# Mutating a nanobody against ribosomal RNA small subunit methyltransferase I

The target is ribosomal RNA small subunit methyltransferase I from *Mycoplasmopsis pulmonis*.

Target sequence: MAKIYIVGTPIGNLSDITLRALETLKKVDYIACEDTRVSKILLNHYQINKPLFSYHKFNEKSKLNYIFELVESGSDVALISDSGMPVISDPGFLLIREAKKKNIDLEVIPGVSAFSMAFVKSSFPLPFSFLGFLNDKTGKRKNELKKLSAGISYISYVSKYKLIQTLKDLKEVFGLNVEVFLTRELTKKFENDYTGTIDEIIDQLGESIKGEFTLIFFIKQA

Starting nanobody sequence: ELQLVESGGGLVQAGGSLTVSCAASGDVASIDEMGWSRQAPGKERELVAEISSNGFIFYADTVKGRFTISRDNAKNTLYLQMNSLKPEDTAMYYCAAYTFEDGELEAHWGQGTQVTVSG

The two are predicted to dock like this:
């Protein structure tokens, strides 16, 4: 019976791909991805020559039935994202939900998740909550932050374009009652970690606001 | 700035053929994928066809076997050859280009070209 495979991919270092991910990508009939150019780099590196098509927020509704038709006709389909585990912060939730409604077999193939690696590096305490991306707009982001409970570690992905303002929003909402850990470019050549007060972290960032960031903060009880 | 300009729309008899084109200009190096969507009056916009930078082609079921998408990368021009046209194909046809910049996906749309199938 044909399946949909949700396959974890590296978050920067191609050597982080699992043997099961490679085995799966080599055996499926089709691969759906976000950016076909980015995914082709991984696939070419491991000599995987499969039909590769896009599946992203602008076409997922239109391509949902195409994927189901492939599976119903006996083709295995893998879903990958540009990096890491699909679905969590990327398109694919609609696919998972509708596949379950149709009783289509799904299999999740393990892979790297940036939030889990960042949490390990942070030494911050359990429990934690993964927030995905905070709101792009400062006002809405501050309102989201105000609803958070003390005594929990929170993990968010933050774009380079929003990083400084997000740090400032944390400082405005929590003052001295927040501890922060920031890491950039996990597993990549320019991976770096930032600790200290929010002002110290902003100073450390300086001119090098490049790449992807994972932010962890812990709200202390006042 | 990425700009998309459609052309080639018009009035055609049922069973006829028409080619629409889309010229891309400006920041074209970031384009991963291009495609055609259409919108009839009072209906939602629907994806018609897409072609990725790796050459993979998708067609909606309603147009399979009748429409052909192609892309001239040297001219940054997208084409849709429409054969065996039906009155149901009457719509405004929009060109789309999808770009990834620093991991962020964006869609860019043209103004559209009207295709009207009579008869």
């Amino acid at each position: 019976m044909a399946k949909i495979y949700i396959v974890g991919t590296p978050i920067g270092n191609l050597s982080d791909i699992t043997l099961r991910a490679l085995e799966t990508l080599k055996k499926v009939d089709y691969i759906a991805c976000e950016d076909t150019r980015v995914s082709k780099i991984l696939l070419n590196h491991y000599q995987i020559n499969k039909p590769l098509f896009s599946y992203h927020k602008f076409n997922e509704k239109s391509k949902l039935n195409y994927i189901f038709e492939l599976v119903e006709s006996g083709s295995d389909v893998a879903l990958i994202s540009d990096s890491g585990m699909p679905v969590i912060s990327d398109p694919g939730f609609l696919l998972i939900r509708e596949a379950k409604k149709k009783n289509i077999d799904l299999e999740v193939i393990p892979g790297v998740s940036a939030f889990s690696m960042a949490f390990v590096k942070s030494s911050f305490p359990l429990p934690f909550s993964f927030l995905g991306f905070l709101n792009d707009k400062t006002g809405k982001r501050k309102n989201e932050l105000k609803k958070l409970s003390a005594g929990i570690s929170y993990i968010s992905y933050v774009s380079k374009y929003k990083l400084i303002q997000t740090l400032k929003d944390l400082k405005e909402v929590f003052g001295l009652n927040v501890e922060v850990f920031l890491t950039r470019e996990l597993t990549k050549k320019f991976e770096n970690d930032y600790t200290g007060t929010i002002d110290e972290i902003i100073d450390q960032l300086g001119e090098s606001i490049k790449g992807e960031f994972t932010l962890i903060f812990f709200i202390k009880q006042a | 700035e990425l700009q998309l300009v459609e052309s080639g729309g018009g009035l055609v008899q049922a069973g006829g053929s028409l080619t629409v084109s889309c010229a891309a200009s400006g920041d074209v190096a970031s384009i991963d994928e291009m495609g055609w969507s259409r919108q009839a009056p009072g209906k939602e916009r629907e994806l018609v066809a897409e072609i990725s930078s790796n050459g993979f082609i998708f067609y909606a079921d309603t147009v399979k076997g009748r429409f052909t998408i192609s892309r001239d990368n040297a001219k940054n021009t997208l084409y849709l050859q429409m054969n065996s046209l039906k009155p149901e194909d009457t719509a405004m046809y929009y060109c789309a280009a999808y770009t990834f910049e620093d991991g962020e996906l964006e869609a860019h749309w043209g103004q559209g070209t009207q295709v009207t199938v009579s008869g």

The site on the target spans a charged stretch (E34 to R37), a strand and loop (P51 to N59), a helix bearing K63 and Y66, and a patch around K160. Numbering is sequential along each chain, not by an antibody scheme. All structures here are computed models, and the binding outcomes are predictions drawn from them, not measurements.

## 1. S30Y

In CDR1, binder S30 makes a backbone hydrogen bond to target R37. What does S30Y do?

It is predicted to be harmless, and the parent (the best design so far) stays. Y30 keeps the bond, which plausibly needs no particular side chain.

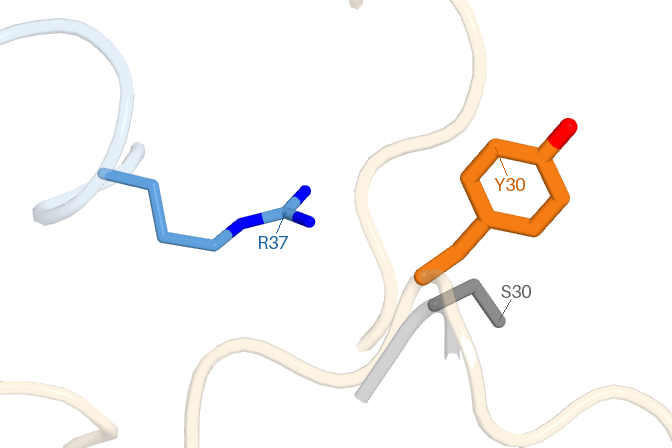
S30Y beside target R37, with the old side chain gray, the new one orange and target residues blue. Only one of the repeated predictions is pictured each time, with dashes for its possible hydrogen bonds; a bond that most other predictions lack is treated as absent in the text.

## 2. N54V+F56H

In CDR2, binder N54 hydrogen-bonds to the target's L52 backbone, while F56 lies against target P51, L52, F53 and Y66. How does N54V+F56H fare?

The modelled interaction gets weaker, so both are dropped. V54 touches target T36, K40 and L52 without the hydrogen bond, and H56 no longer reaches P51. Either loss could be responsible.

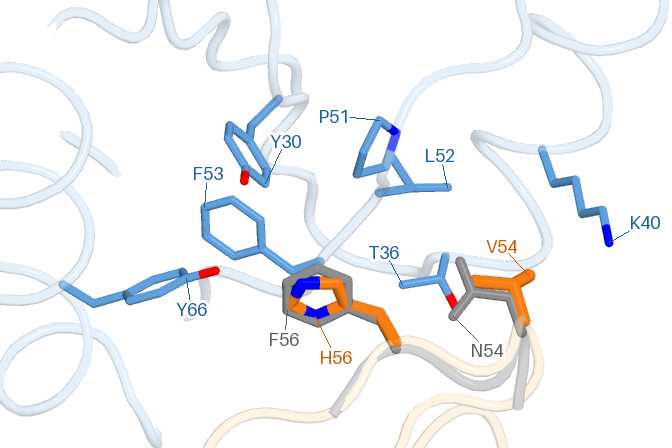
N54V+F56H near target T36, L52, F53 and Y66.

## 3. S53L

Binder S53 rests against target R37. What follows from the bulkier S53L?

The mutant is slightly inferior by the score and is discarded. L53 still touches R37, but binder A29 and D32 lose a hydrogen bond and a salt bridge to it, respectively. Leucine may disturb the arginine's polar surroundings.

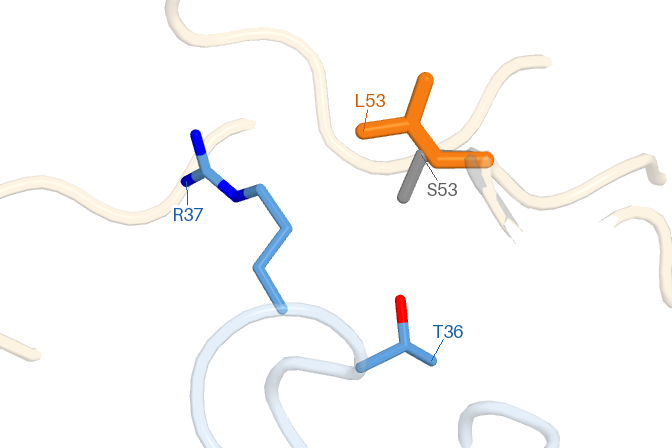
S53L beside target T36 and R37.

## 4. S52I

Binder S52 only grazes target T36. Does S52I change the prediction?

Hardly, and the parent stays. I52 packs against target T36 and F53, while binder D32 trades its salt bridge with target R37 for one with K40. The gains and losses may cancel.

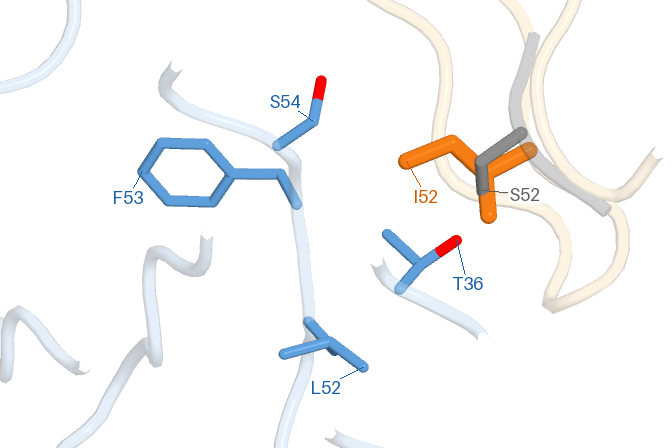
S52I near target T36, L52, F53 and S54.

## 5. E33F

Binder E33 hydrogen-bonds to target S54 and H56 and forms a salt bridge with K63. What happens with E33F?

It is predicted to be very harmful and is rejected. No reliable placement of the binder emerges, so new contacts cannot be read. A large nonpolar ring may not fit among these polar groups.

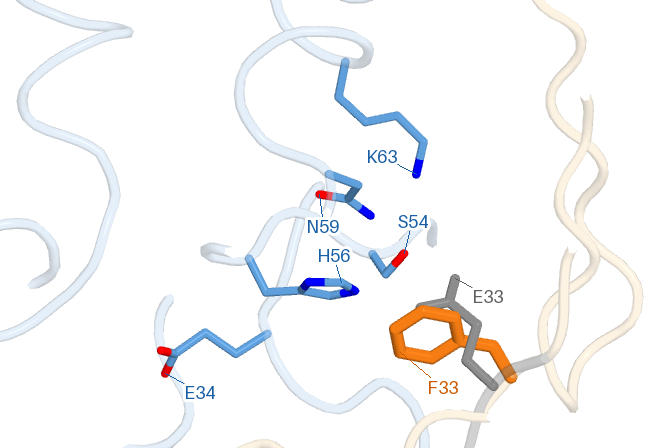
E33F near target S54, H56 and K63.

## 6. E33S

What if the same glutamate, bonded to target S54, H56 and K63, shrinks through E33S?

The modelled interaction holds steady, and the parent is retained. S33 only brushes S54 and H56, while binder L47 gains contacts with target S62 and K63. Since glutamate's bonds appear dispensable, phenylalanine's problem is more likely its nonpolar bulk.

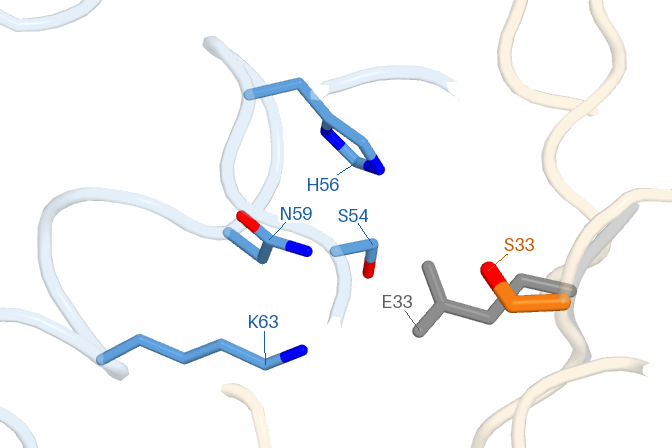
E33S near target S54, H56 and K63.

## 7. F100Y

In CDR3, binder F100 sits against target E34 and D35. What does the added hydroxyl of F100Y do?

The modelled interaction gets stronger, and this design becomes the parent. Y100 still touches D35 and now hydrogen-bonds to the backbones of both residues. This acidic stretch seems to suit a hydrogen-bond donor.

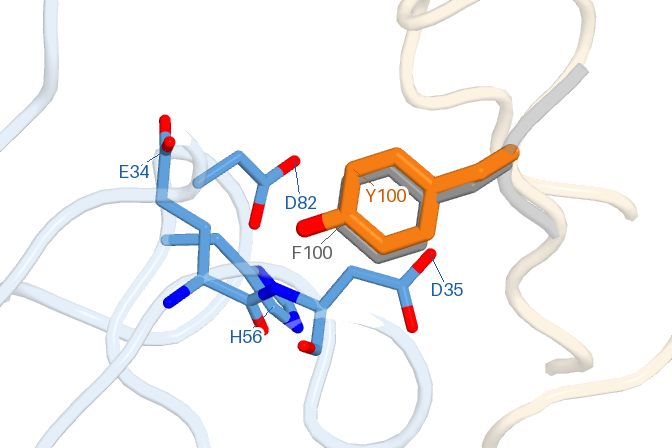
F100Y beside target E34 and D35.

## 8. D32E+S52D

Binder D32 hydrogen-bonds to target T36 and pairs with R37, but lies near the negative D35. Binder S52 scarcely reaches T36. How does D32E+S52D compare?

It is level by the score and is not adopted. E32 keeps both the salt bridge and the like-charge neighbor, and D52 makes little contact. The local charge balance probably changes little.

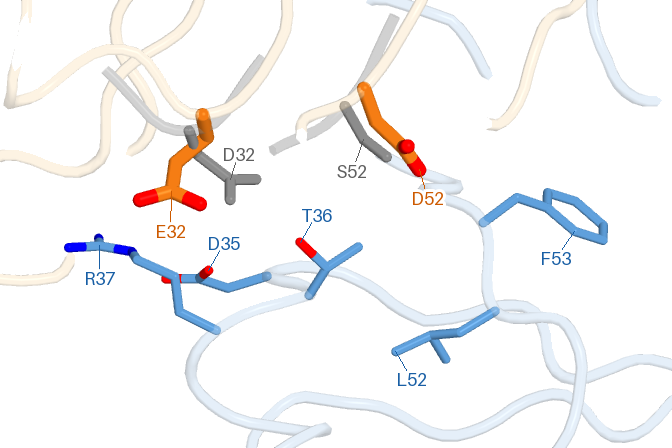
D32E+S52D near target D35, T36 and R37.

## 9. L105Q

Binder L105 leans on target H56, K57 and F58. What comes of the polar L105Q?

It is predicted to be slightly harmful, so leucine stays. Q105 hydrogen-bonds to the target's E34 backbone but leaves K57, and binder Y100 loses its bonds to target E34 and D35. The new bond may not repay those losses.

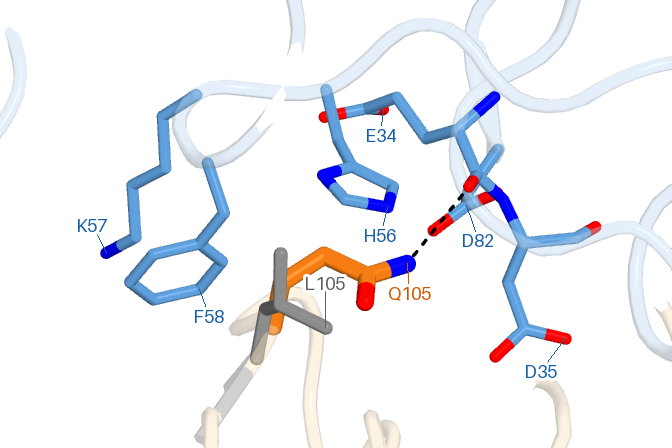
L105Q near target E34, H56, K57 and F58.

## 10. F58D

The binder's own F58 packs against K63 and Y66 on the target helix. What does F58D do?

The mutant is far inferior by the score and is rejected. Its complex is too uncertain to interpret. Presumably a short, charged aspartate cannot replace a ring lying against tyrosine and the hydrocarbon stem of lysine.

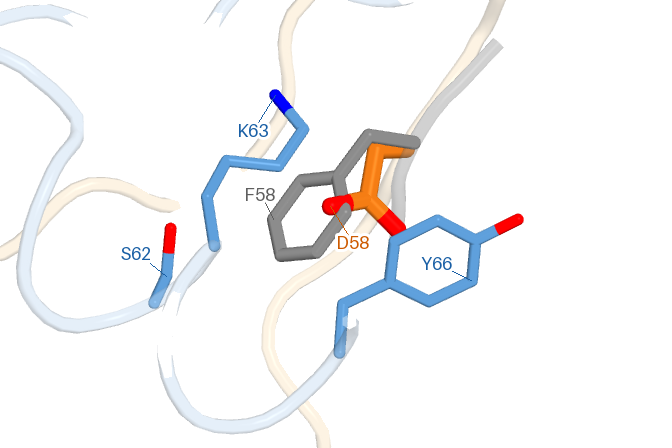
Binder F58D near target S62, K63 and Y66.

## 11. Y100K

Binder Y100 hydrogen-bonds to the backbones of target E34 and D35. How does the positive charge of Y100K fare?

It is predicted to be harmless, and the parent keeps tyrosine. K100 forms salt bridges with target E34 and D82 and touches D35. Lysine appears to be another way of meeting this acidic patch, though binder D102 loses contact with target Y161.

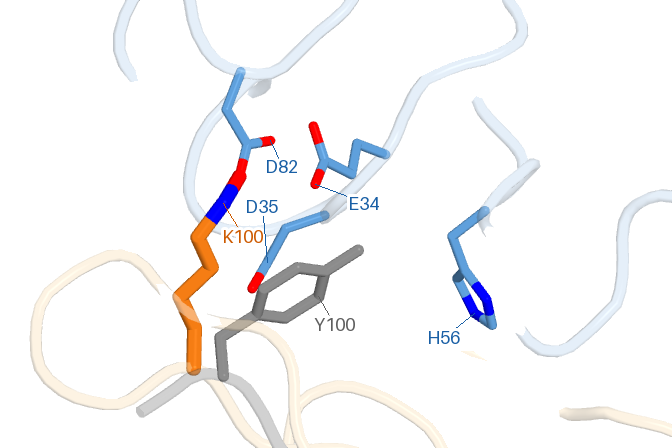
Y100K near target E34, D35 and D82.

## 12. D32F

Binder D32 still bonds to target T36 and R37 while sitting close to D35. What happens when D32F removes its charge?

The modelled interaction gets slightly stronger, giving a new parent. F32 packs against target D35, R37 and H56. Added packing and relief from repulsion may just outweigh the lost polar bonds, which include those of binder Y100.

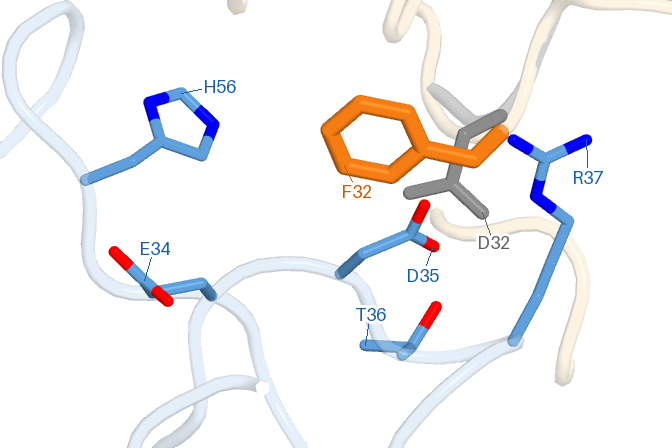
D32F near target D35, R37 and H56.

## 13. F56A

In this parent, binder F56 contacts target Y30, P51, L52, F53 and Y66. What is the effect of F56A?

It is predicted to be harmful, and phenylalanine stays. A56 merely skims target L52, and binder N54 loses its bond to that residue's backbone. This largely hydrophobic patch seems to need a big nonpolar side chain, consistent with trial 2.

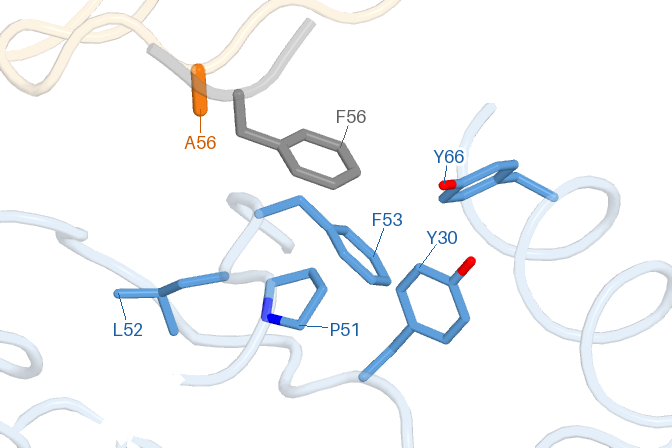
F56A near target Y30, P51, L52, F53 and Y66.

## 14. Y100S+E106Y

Binder Y100 now only rests against target D35, and binder E106 hardly reaches target F58. How does Y100S+E106Y compare?

The pair is superior by the score, and both are carried forward. S100 hydrogen-bonds to D35, while Y106 remains peripheral. Binder E101 and D102 gain salt bridges to target K160, and E101 also bonds to Y161. CDR3 may settle more favorably, but neither mutation can be credited alone.

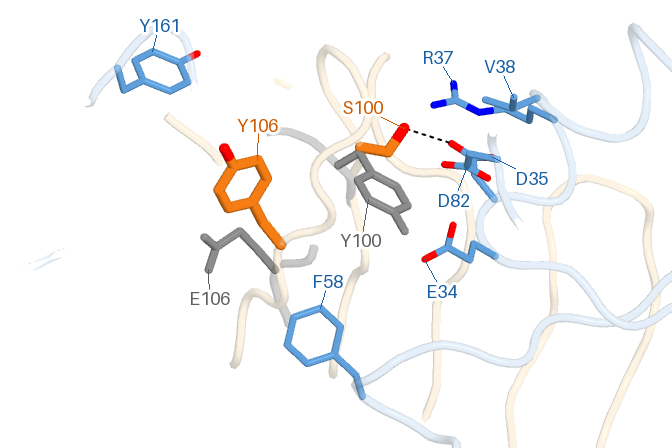
Y100S+E106Y near target D35, F58 and Y161.

## 15. G103R

Binder G103 makes a backbone hydrogen bond to target E212. What does the long side chain of G103R change?

The modelled interaction is about as strong as before, so glycine stays. R103 hydrogen-bonds to target S83 and touches E212, but binder D102 loses its salt bridge to target K160, possibly offsetting the gain.

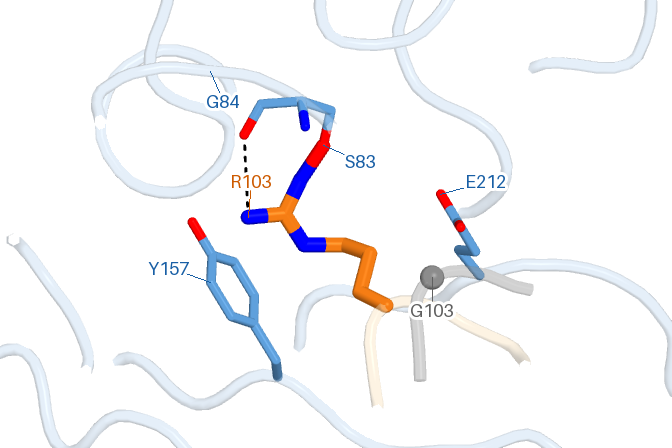
G103R near target S83 and E212.

## 16. N54H

Binder N54 hydrogen-bonds to the backbone of target L52. How does N54H fare?

The score is essentially unchanged, and the parent stands. H54 preserves the bond and touches target T36 and L52, so histidine apparently fills the same role.

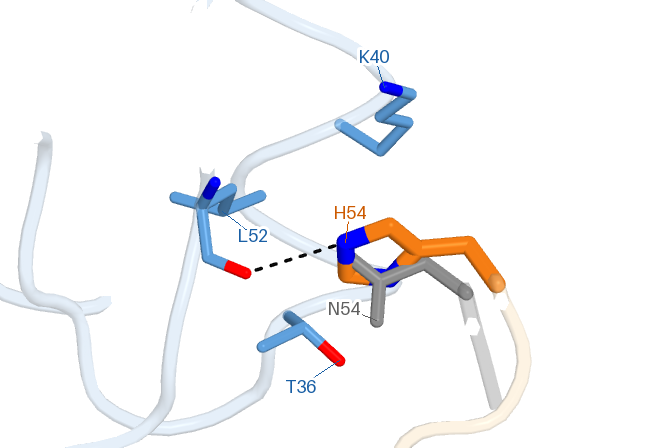
N54H near target T36, K40 and L52.

## What the predictions favor

The best design comes from trial 14. It carries D32F+F100S+E106Y relative to the start and is far superior to it by the score, with a confidently modelled interface.

Final sequence: ELQLVESGGGLVQAGGSLTVSCAASGDVASIFEMGWSRQAPGKERELVAEISSNGFIFYADTVKGRFTISRDNAKNTLYLQMNSLKPEDTAMYYCAAYTSEDGELYAHWGQGTQVTVSG

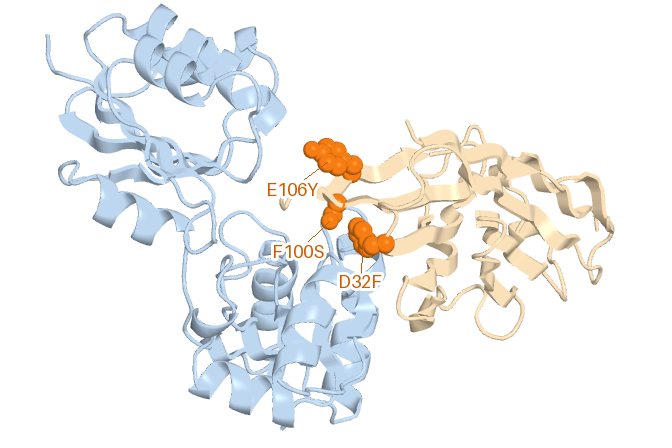
The final complex, with the target pale blue, the binder pale orange and side chains that differ from the start as orange spheres.

The predictions favor large nonpolar rings at binder positions 56 and 58, against target F53, K63 and Y66. At binder position 32, phenylalanine is slightly preferred to an acid beside target D35.

Binder position 100 suits a hydrogen-bond donor facing the target's acidic stretch. Tyrosine and lysine perform alike, and serine does well together with E106Y, in a design where binder E101 and D102 pair with target K160. Binder position 54 accepts asparagine or histidine, both of which bond to the target's L52 backbone.

The predictions argue most strongly against a bulky ring at binder position 33 and aspartate at 58, plainly against trimming 56, and mildly against leucine at 53 or glutamine at 105. Extra contacts alone, as with isoleucine at 52 or arginine at 103, bring no predicted gain.